Interviewer: What surface of the target, an FHA domain-containing protein, does the binder cover?

Designer: A patch of loops and short strands mixing charged, aromatic and glycine residues. The 85-residue minibinder meets it with its second and third helices. Every structure and binding effect here is computed, not measured.

Interviewer: The target is: MRRERVPRRLVVGETVWLWSVAHAHTAVRDAEGRRVHPDCRELLTLRRADDRHAQLRLVFRSGDGRYASDGTGADGSVGTRDRDLNLHEPGAVRRLLDEAAARGLLPDAHGVTERDGWPLFDAVAPDPSAPDRAPTTGS

The starting binder, our first baseline, is: NPEMDRIIREMKEIVDEHRRRIEDYKAGKISRKELKEVLDFIIKENRNFHKVLLDVKDPDYYSQVRDQIDQLKDLGKEVDRLLAQ

Take binder aspartate 55 to glutamine. Is affinity likely to rise or fall?

Designer: Asp55 forms a salt bridge with target Arg81. Affinity is predicted to fall. Glutamine only grazes that arginine, so the charge probably matters.

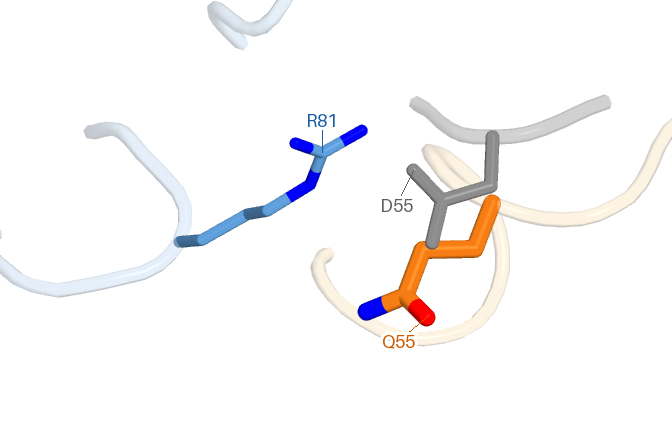
Aspartate 55 to glutamine beside target Arg81, with the old side chain gray, the new one orange and target residues blue. Each close-up shows one of several predicted models, with close polar atoms joined by dashes; the text follows the consensus of the predictions, so the two can differ.

Interviewer: Would arginine 47 to tyrosine be worth keeping?

Designer: Arg47, on helix 2, lies against target Tyr67, hydrogen-bonds to target Ser77 and pairs with target Asp75. No, predicted binding declines sharply. No reliable pose emerges, perhaps because tyrosine lacks arginine's charge and flexible reach.

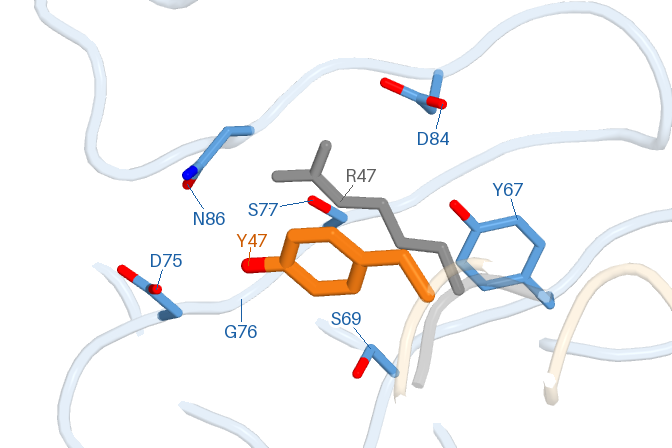
Arginine 47 to tyrosine near target Tyr67, Asp75 and Ser77.

Interviewer: What's the verdict on isoleucine 22 to valine with aspartate 70 to glutamate?

Designer: Ile22, on helix 1, has no lasting target contact; binder Asp70, on helix 3, sits near the target's like-charged Asp70. Neutral, by prediction. Val22 stays uninvolved, and Glu70 hydrogen-bonds to target His37 but remains near that negative charge.

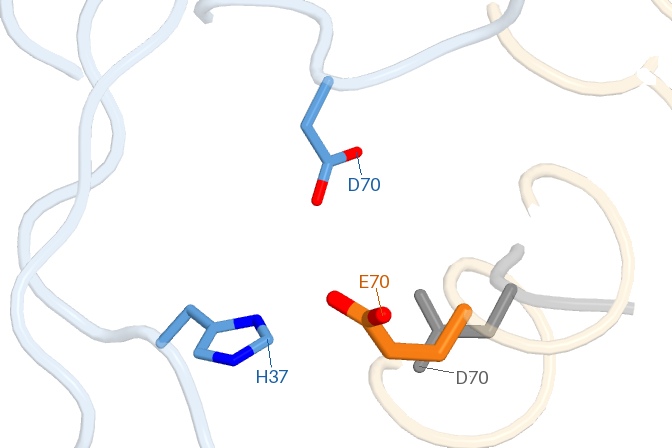
Aspartate 70 to glutamate near target His37 and Asp70.

Interviewer: Is arginine 66 to glutamate predicted to bind better?

Designer: Binder Arg66, on helix 3, pairs with target Asp70. No, predicted comparable. Glutamate hydrogen-bonds to target His37, and the two Asp70 residues no longer sit close, which may offset the lost salt bridge.

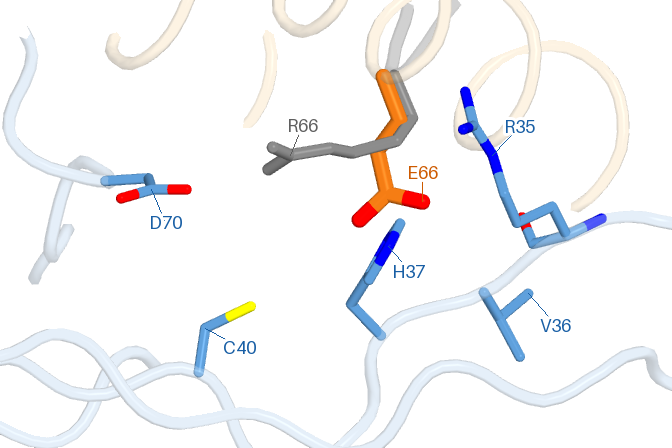
Arginine 66 to glutamate near target His37 and Asp70.

Interviewer: Asparagine 46 to phenylalanine with arginine 47 to methionine: keep or toss?

Designer: Asn46 brushes target Ser69 and Asp75, beside Arg47's contacts. Toss; modelled binding is far worse, with no dependable pose. Losing the arginine may suffice, though the phenylalanine could contribute.

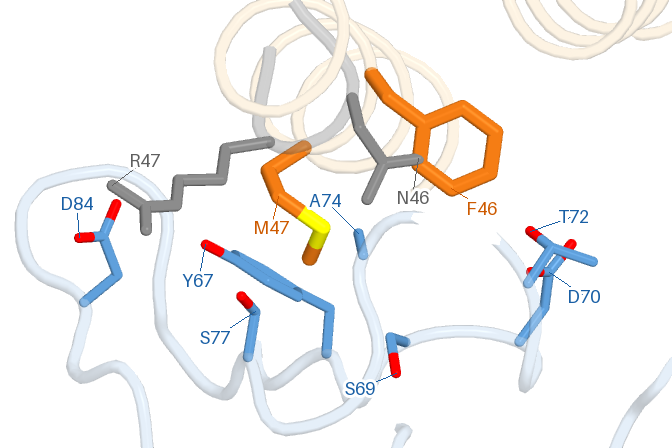
Asparagine 46 to phenylalanine and arginine 47 to methionine near target Tyr67, Ser69 and Ser77.

Interviewer: Assess lysine 51 to arginine with tyrosine 62 to glutamine.

Designer: Lys51 touches target Tyr67, bonds to target Arg81's backbone and pairs with target Asp84; Tyr62 skims target His37. Predicted affinity holds. Arg51 keeps the backbone bond and the pairing, suggesting either positive side chain serves. Gln62 makes no steady contact.

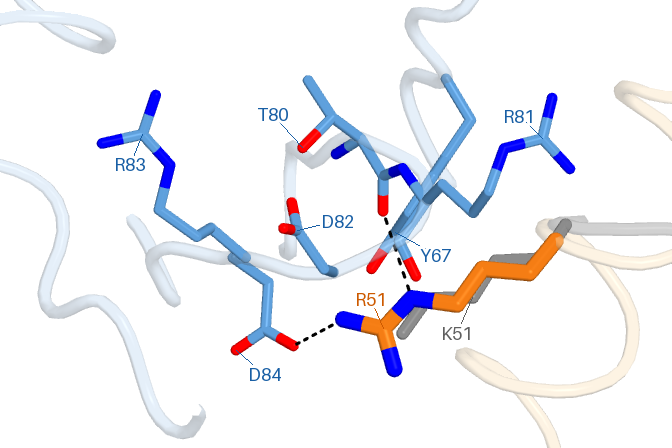
Lysine 51 to arginine near target Thr80, Arg81 and Asp84.

Interviewer: Would arginine 47 to phenylalanine with aspartate 55 to asparagine be worth adopting?

Designer: They form salt bridges with target Asp75 and Arg81, respectively. No, computed binding drops steeply, and the pose is uncertain. Removing both charges is the likely cause.

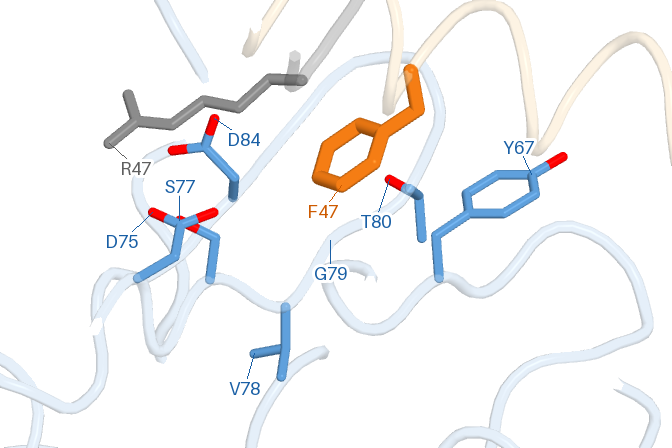
Arginine 47 to phenylalanine near target Tyr67, Asp75 and Ser77.

Interviewer: Your verdict on arginine 66 to tryptophan?

Designer: The arginine pairs with target Asp70. Favourable: predicted binding improves, and this mutant becomes the baseline. Trp66 rests against target Cys40, so covering that surface with a broad ring seems worth more than the salt bridge.

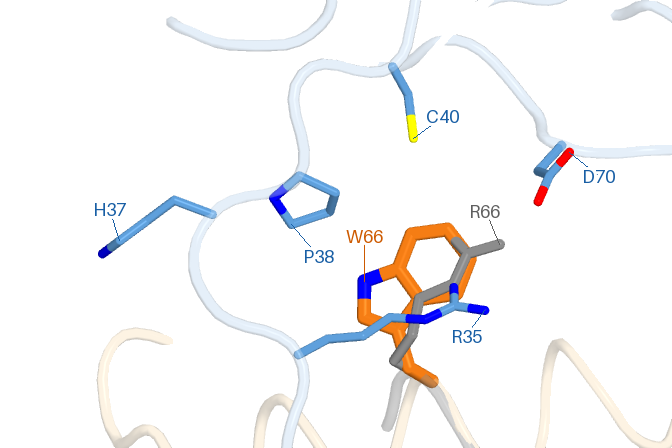
Arginine 66 to tryptophan near target His37, Cys40 and Asp70.

Interviewer: Does lysine 73 to arginine make a better binder?

Designer: Lys73, on helix 3, lies against target Asp70 in a salt bridge. No, predicted comparable. Arginine makes the same contacts with the same charge.

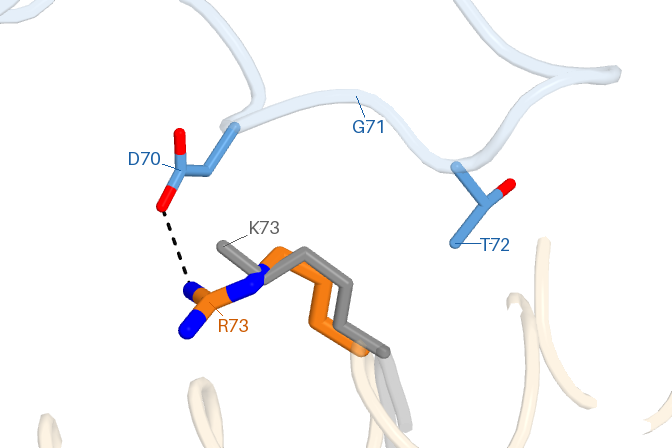
Lysine 73 to arginine beside target Asp70.

Interviewer: Keep or toss leucine 54 to asparagine with tyrosine 62 to leucine?

Designer: Leu54, on helix 2, covers target Gly65, Arg66 and Arg81; Tyr62 now touches target Val36. Toss; predicted binding worsens. Asn54 bonds to target Arg66's backbone but covers less, and Leu62 loses its contact. Either loss of packing could be responsible.

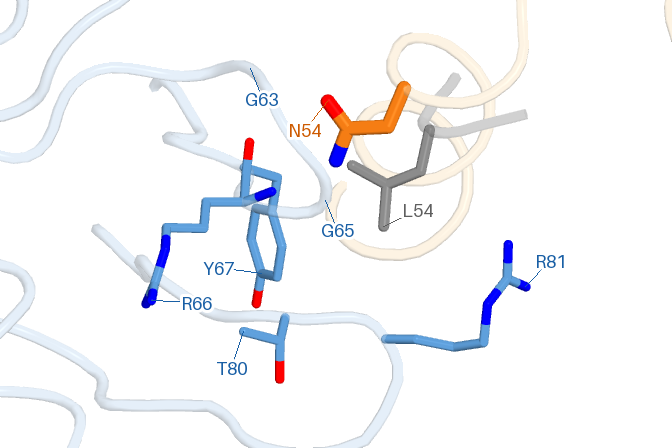
Leucine 54 to asparagine near target Gly65, Arg66 and Arg81.

Interviewer: Gain or loss for histidine 50 to tyrosine with aspartate 67 to glutamine?

Designer: His50, on helix 2, lies on target Tyr67 and Ser69; Asp67, on helix 3, has no steady partner. A predicted gain, and both enter the baseline. Tyr50 additionally reaches target Ala68 and hydrogen-bonds to target Asp70's backbone, while Gln67 meets target Arg34. Either could be helping.

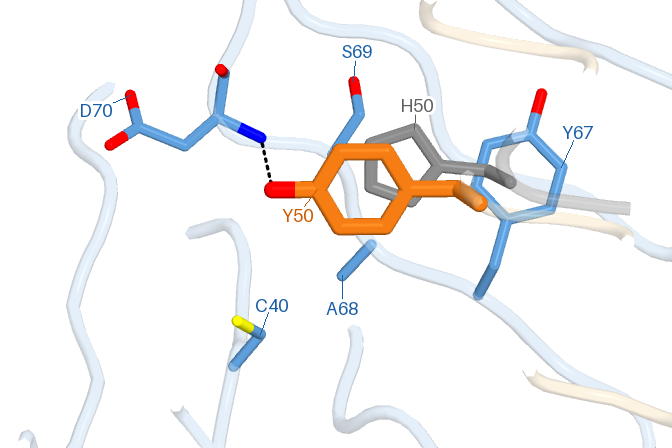
Histidine 50 to tyrosine near target Tyr67, Ala68, Ser69 and Asp70.

Interviewer: Is aspartate 70 to glutamate worth keeping on its own?

Designer: Binder Asp70 now hydrogen-bonds to target His37. Not especially; modelled binding barely changes. Glutamate makes the same bond, so the extra length seems immaterial.

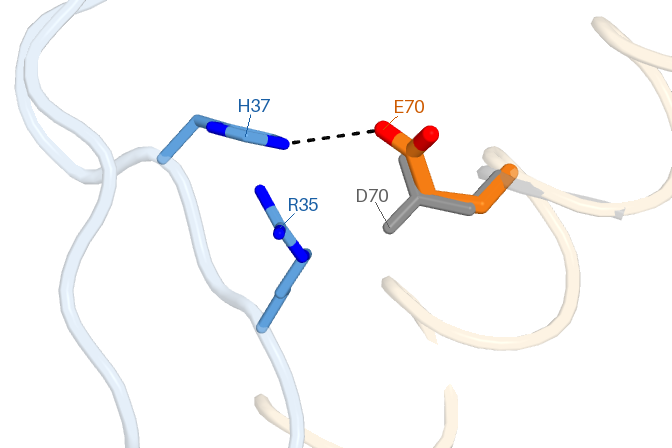
Aspartate 70 to glutamate near target Arg35 and His37.

Interviewer: What's the verdict on leucine 54 to lysine with tryptophan 66 to phenylalanine?

Designer: Leu54 covers target Gly65, Arg66 and Arg81; Trp66 now spans target Val36, His37 and Cys40. Unfavourable, with far weaker predicted binding and no trustworthy pose. Lysine would bring positive charge near two arginines, and phenylalanine is a smaller ring, but their effects can't be separated.

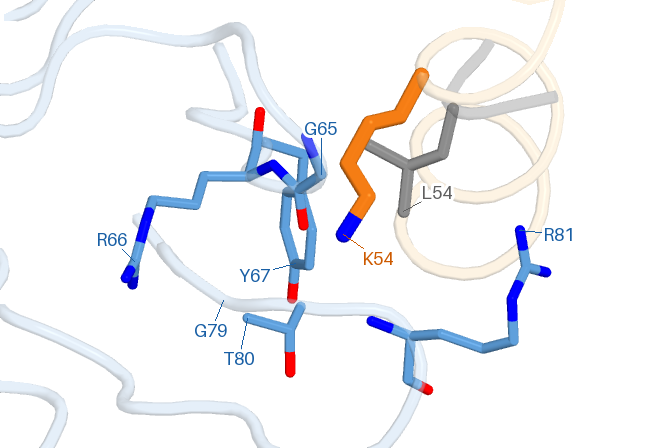
Leucine 54 to lysine, laid onto the baseline's pose, near target Gly65, Arg66 and Arg81.

Interviewer: Is tryptophan 66 to tyrosine predicted to be better?

Designer: Trp66 has that spread across target Val36, His37 and Cys40. No, predicted worse. Tyrosine holds only His37, albeit with a hydrogen bond, and binder Asp70 loses its own bond there. The larger ring probably fits this surface better.

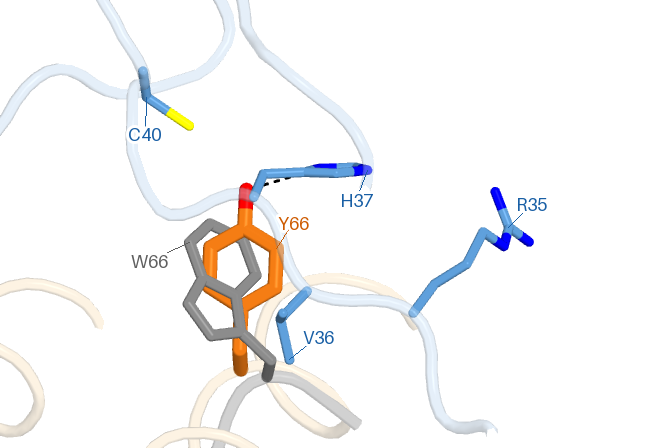
Tryptophan 66 to tyrosine near target Val36, His37 and Cys40.

Interviewer: Aspartate 80 to glutamate: keep or toss?

Designer: Asp80, late in helix 3, bonds to target Gly73's backbone. Either; predicted binding is unaffected, so the baseline stands. Glutamate keeps the bond and touches target Thr72, apparently to little benefit.

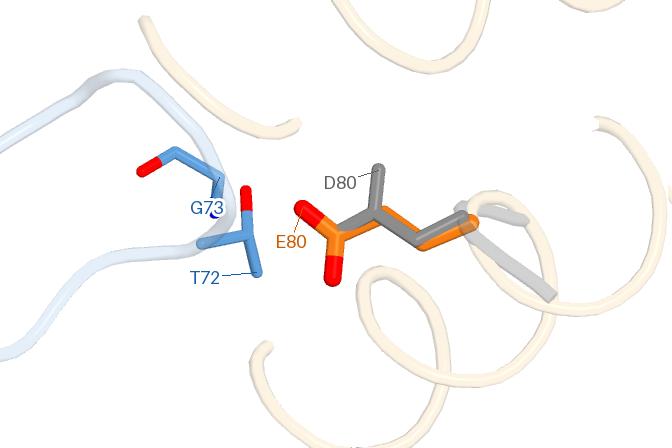
Aspartate 80 to glutamate near target Thr72 and Gly73.

Interviewer: Assess tyrosine 50 to phenylalanine.

Designer: Tyr50 lies along target Tyr67, Ala68 and Ser69 and bonds to target Asp70's backbone. Affinity is expected to fall. Phenylalanine still packs there but cannot make that bond, which suggests the hydroxyl matters.

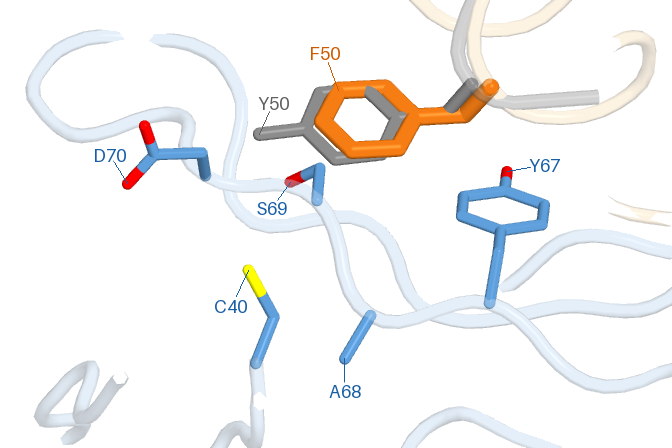
Tyrosine 50 to phenylalanine near target Tyr67, Ser69 and Asp70.

Interviewer: Would isoleucine 43 to alanine be worth adopting?

Designer: Ile43, on helix 2, presses against target Asp75. Yes, predicted binding improves, giving a new baseline. Alanine hardly touches the target, but Asn46 gains a bond to target Asp70's backbone, and Arg47 and Leu54 gain contact with target Tyr67. Bonds to target Ser77 and Gly73 go. Less bulk may let the helix settle better.

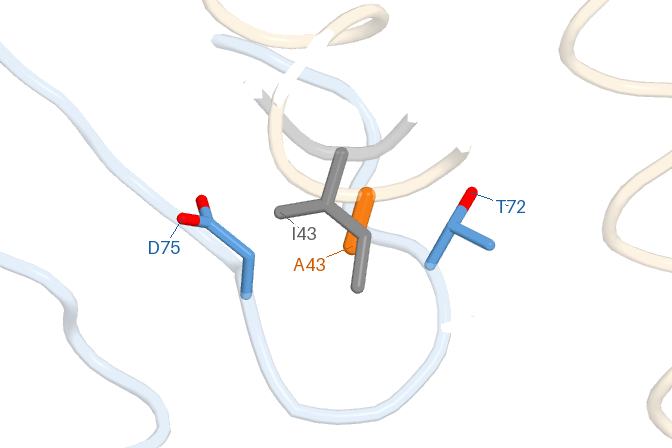
Isoleucine 43 to alanine near target Thr72 and Asp75.

Interviewer: Your verdict on arginine 47 to phenylalanine with glutamine 67 to asparagine?

Designer: Arg47 touches target Tyr67, Ser77 and Asp84 and pairs with target Asp75; Gln67 leans on target Arg34. Unfavourable, with much weaker computed binding. Phe47 retains only Ser77, and Asn67 loses its contact. Given the other Arg47 mutants, the missing arginine is the likelier cause.

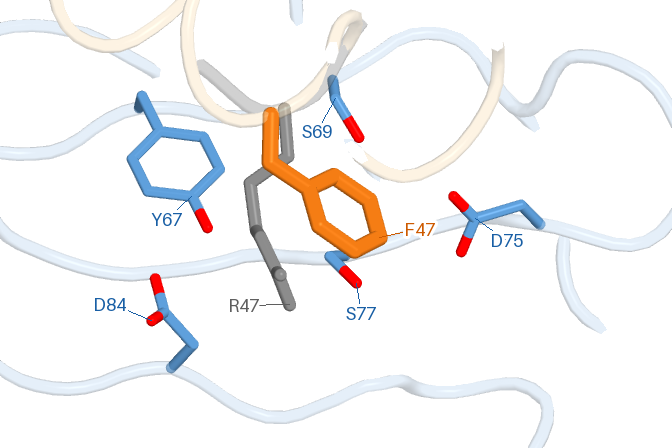
Arginine 47 to phenylalanine near target Tyr67, Asp75, Ser77 and Asp84.

Interviewer: Is tyrosine 50 to histidine with glutamine 67 to aspartate a better binder?

Designer: Tyr50 has its packing and its bond to target Asp70's backbone, and Gln67 touches target Arg34. No, predicted worse. Restoring the starting residues loses that bond and the contacts with target Ala68 and Arg34, so the pair seems to help alongside Ala43 too.

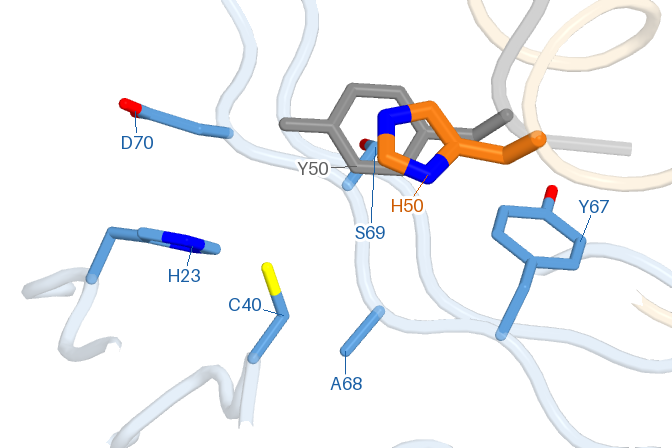
Tyrosine 50 to histidine near target Tyr67, Ala68, Ser69 and Asp70.

Interviewer: Which design comes out best overall?

Designer: The one carrying Ala43, Tyr50, Trp66 and Gln67. It is predicted to bind far better than the start, with a confidently modelled interface. Its sequence is: NPEMDRIIREMKEIVDEHRRRIEDYKAGKISRKELKEVLDFIAKENRNFYKVLLDVKDPDYYSQVWQQIDQLKDLGKEVDRLLAQ

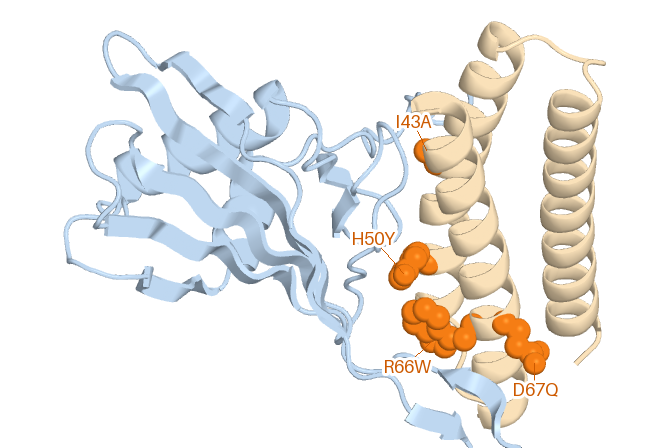
The final complex, with the target pale blue, the binder pale orange and side chains that differ from the start as orange spheres.

Interviewer: So what does this target want from a binder?

Designer: On helix 2, the predictions favour arginine at 47 against target Asp75 and Tyr67, tyrosine at 50 with its hydroxyl reaching the target backbone, and a small residue at 43. They also favour a positive side chain at 51 for target Asp84, aspartate at 55 for target Arg81, and probably leucine at 54.

On helix 3, they favour tryptophan at 66 across target Val36, His37 and Cys40. Glutamine at 67 fits against target Arg34, though its separate contribution is unknown. Swaps that preserve charge at 70, 73 and 80 make little predicted difference.

The predictions argue against replacing Arg47 with an uncharged residue, neutralising Asp55, removing Tyr50's hydroxyl or shrinking Trp66's ring. Polar or charged residues at 54 also look risky, although they appear only alongside other substitutions.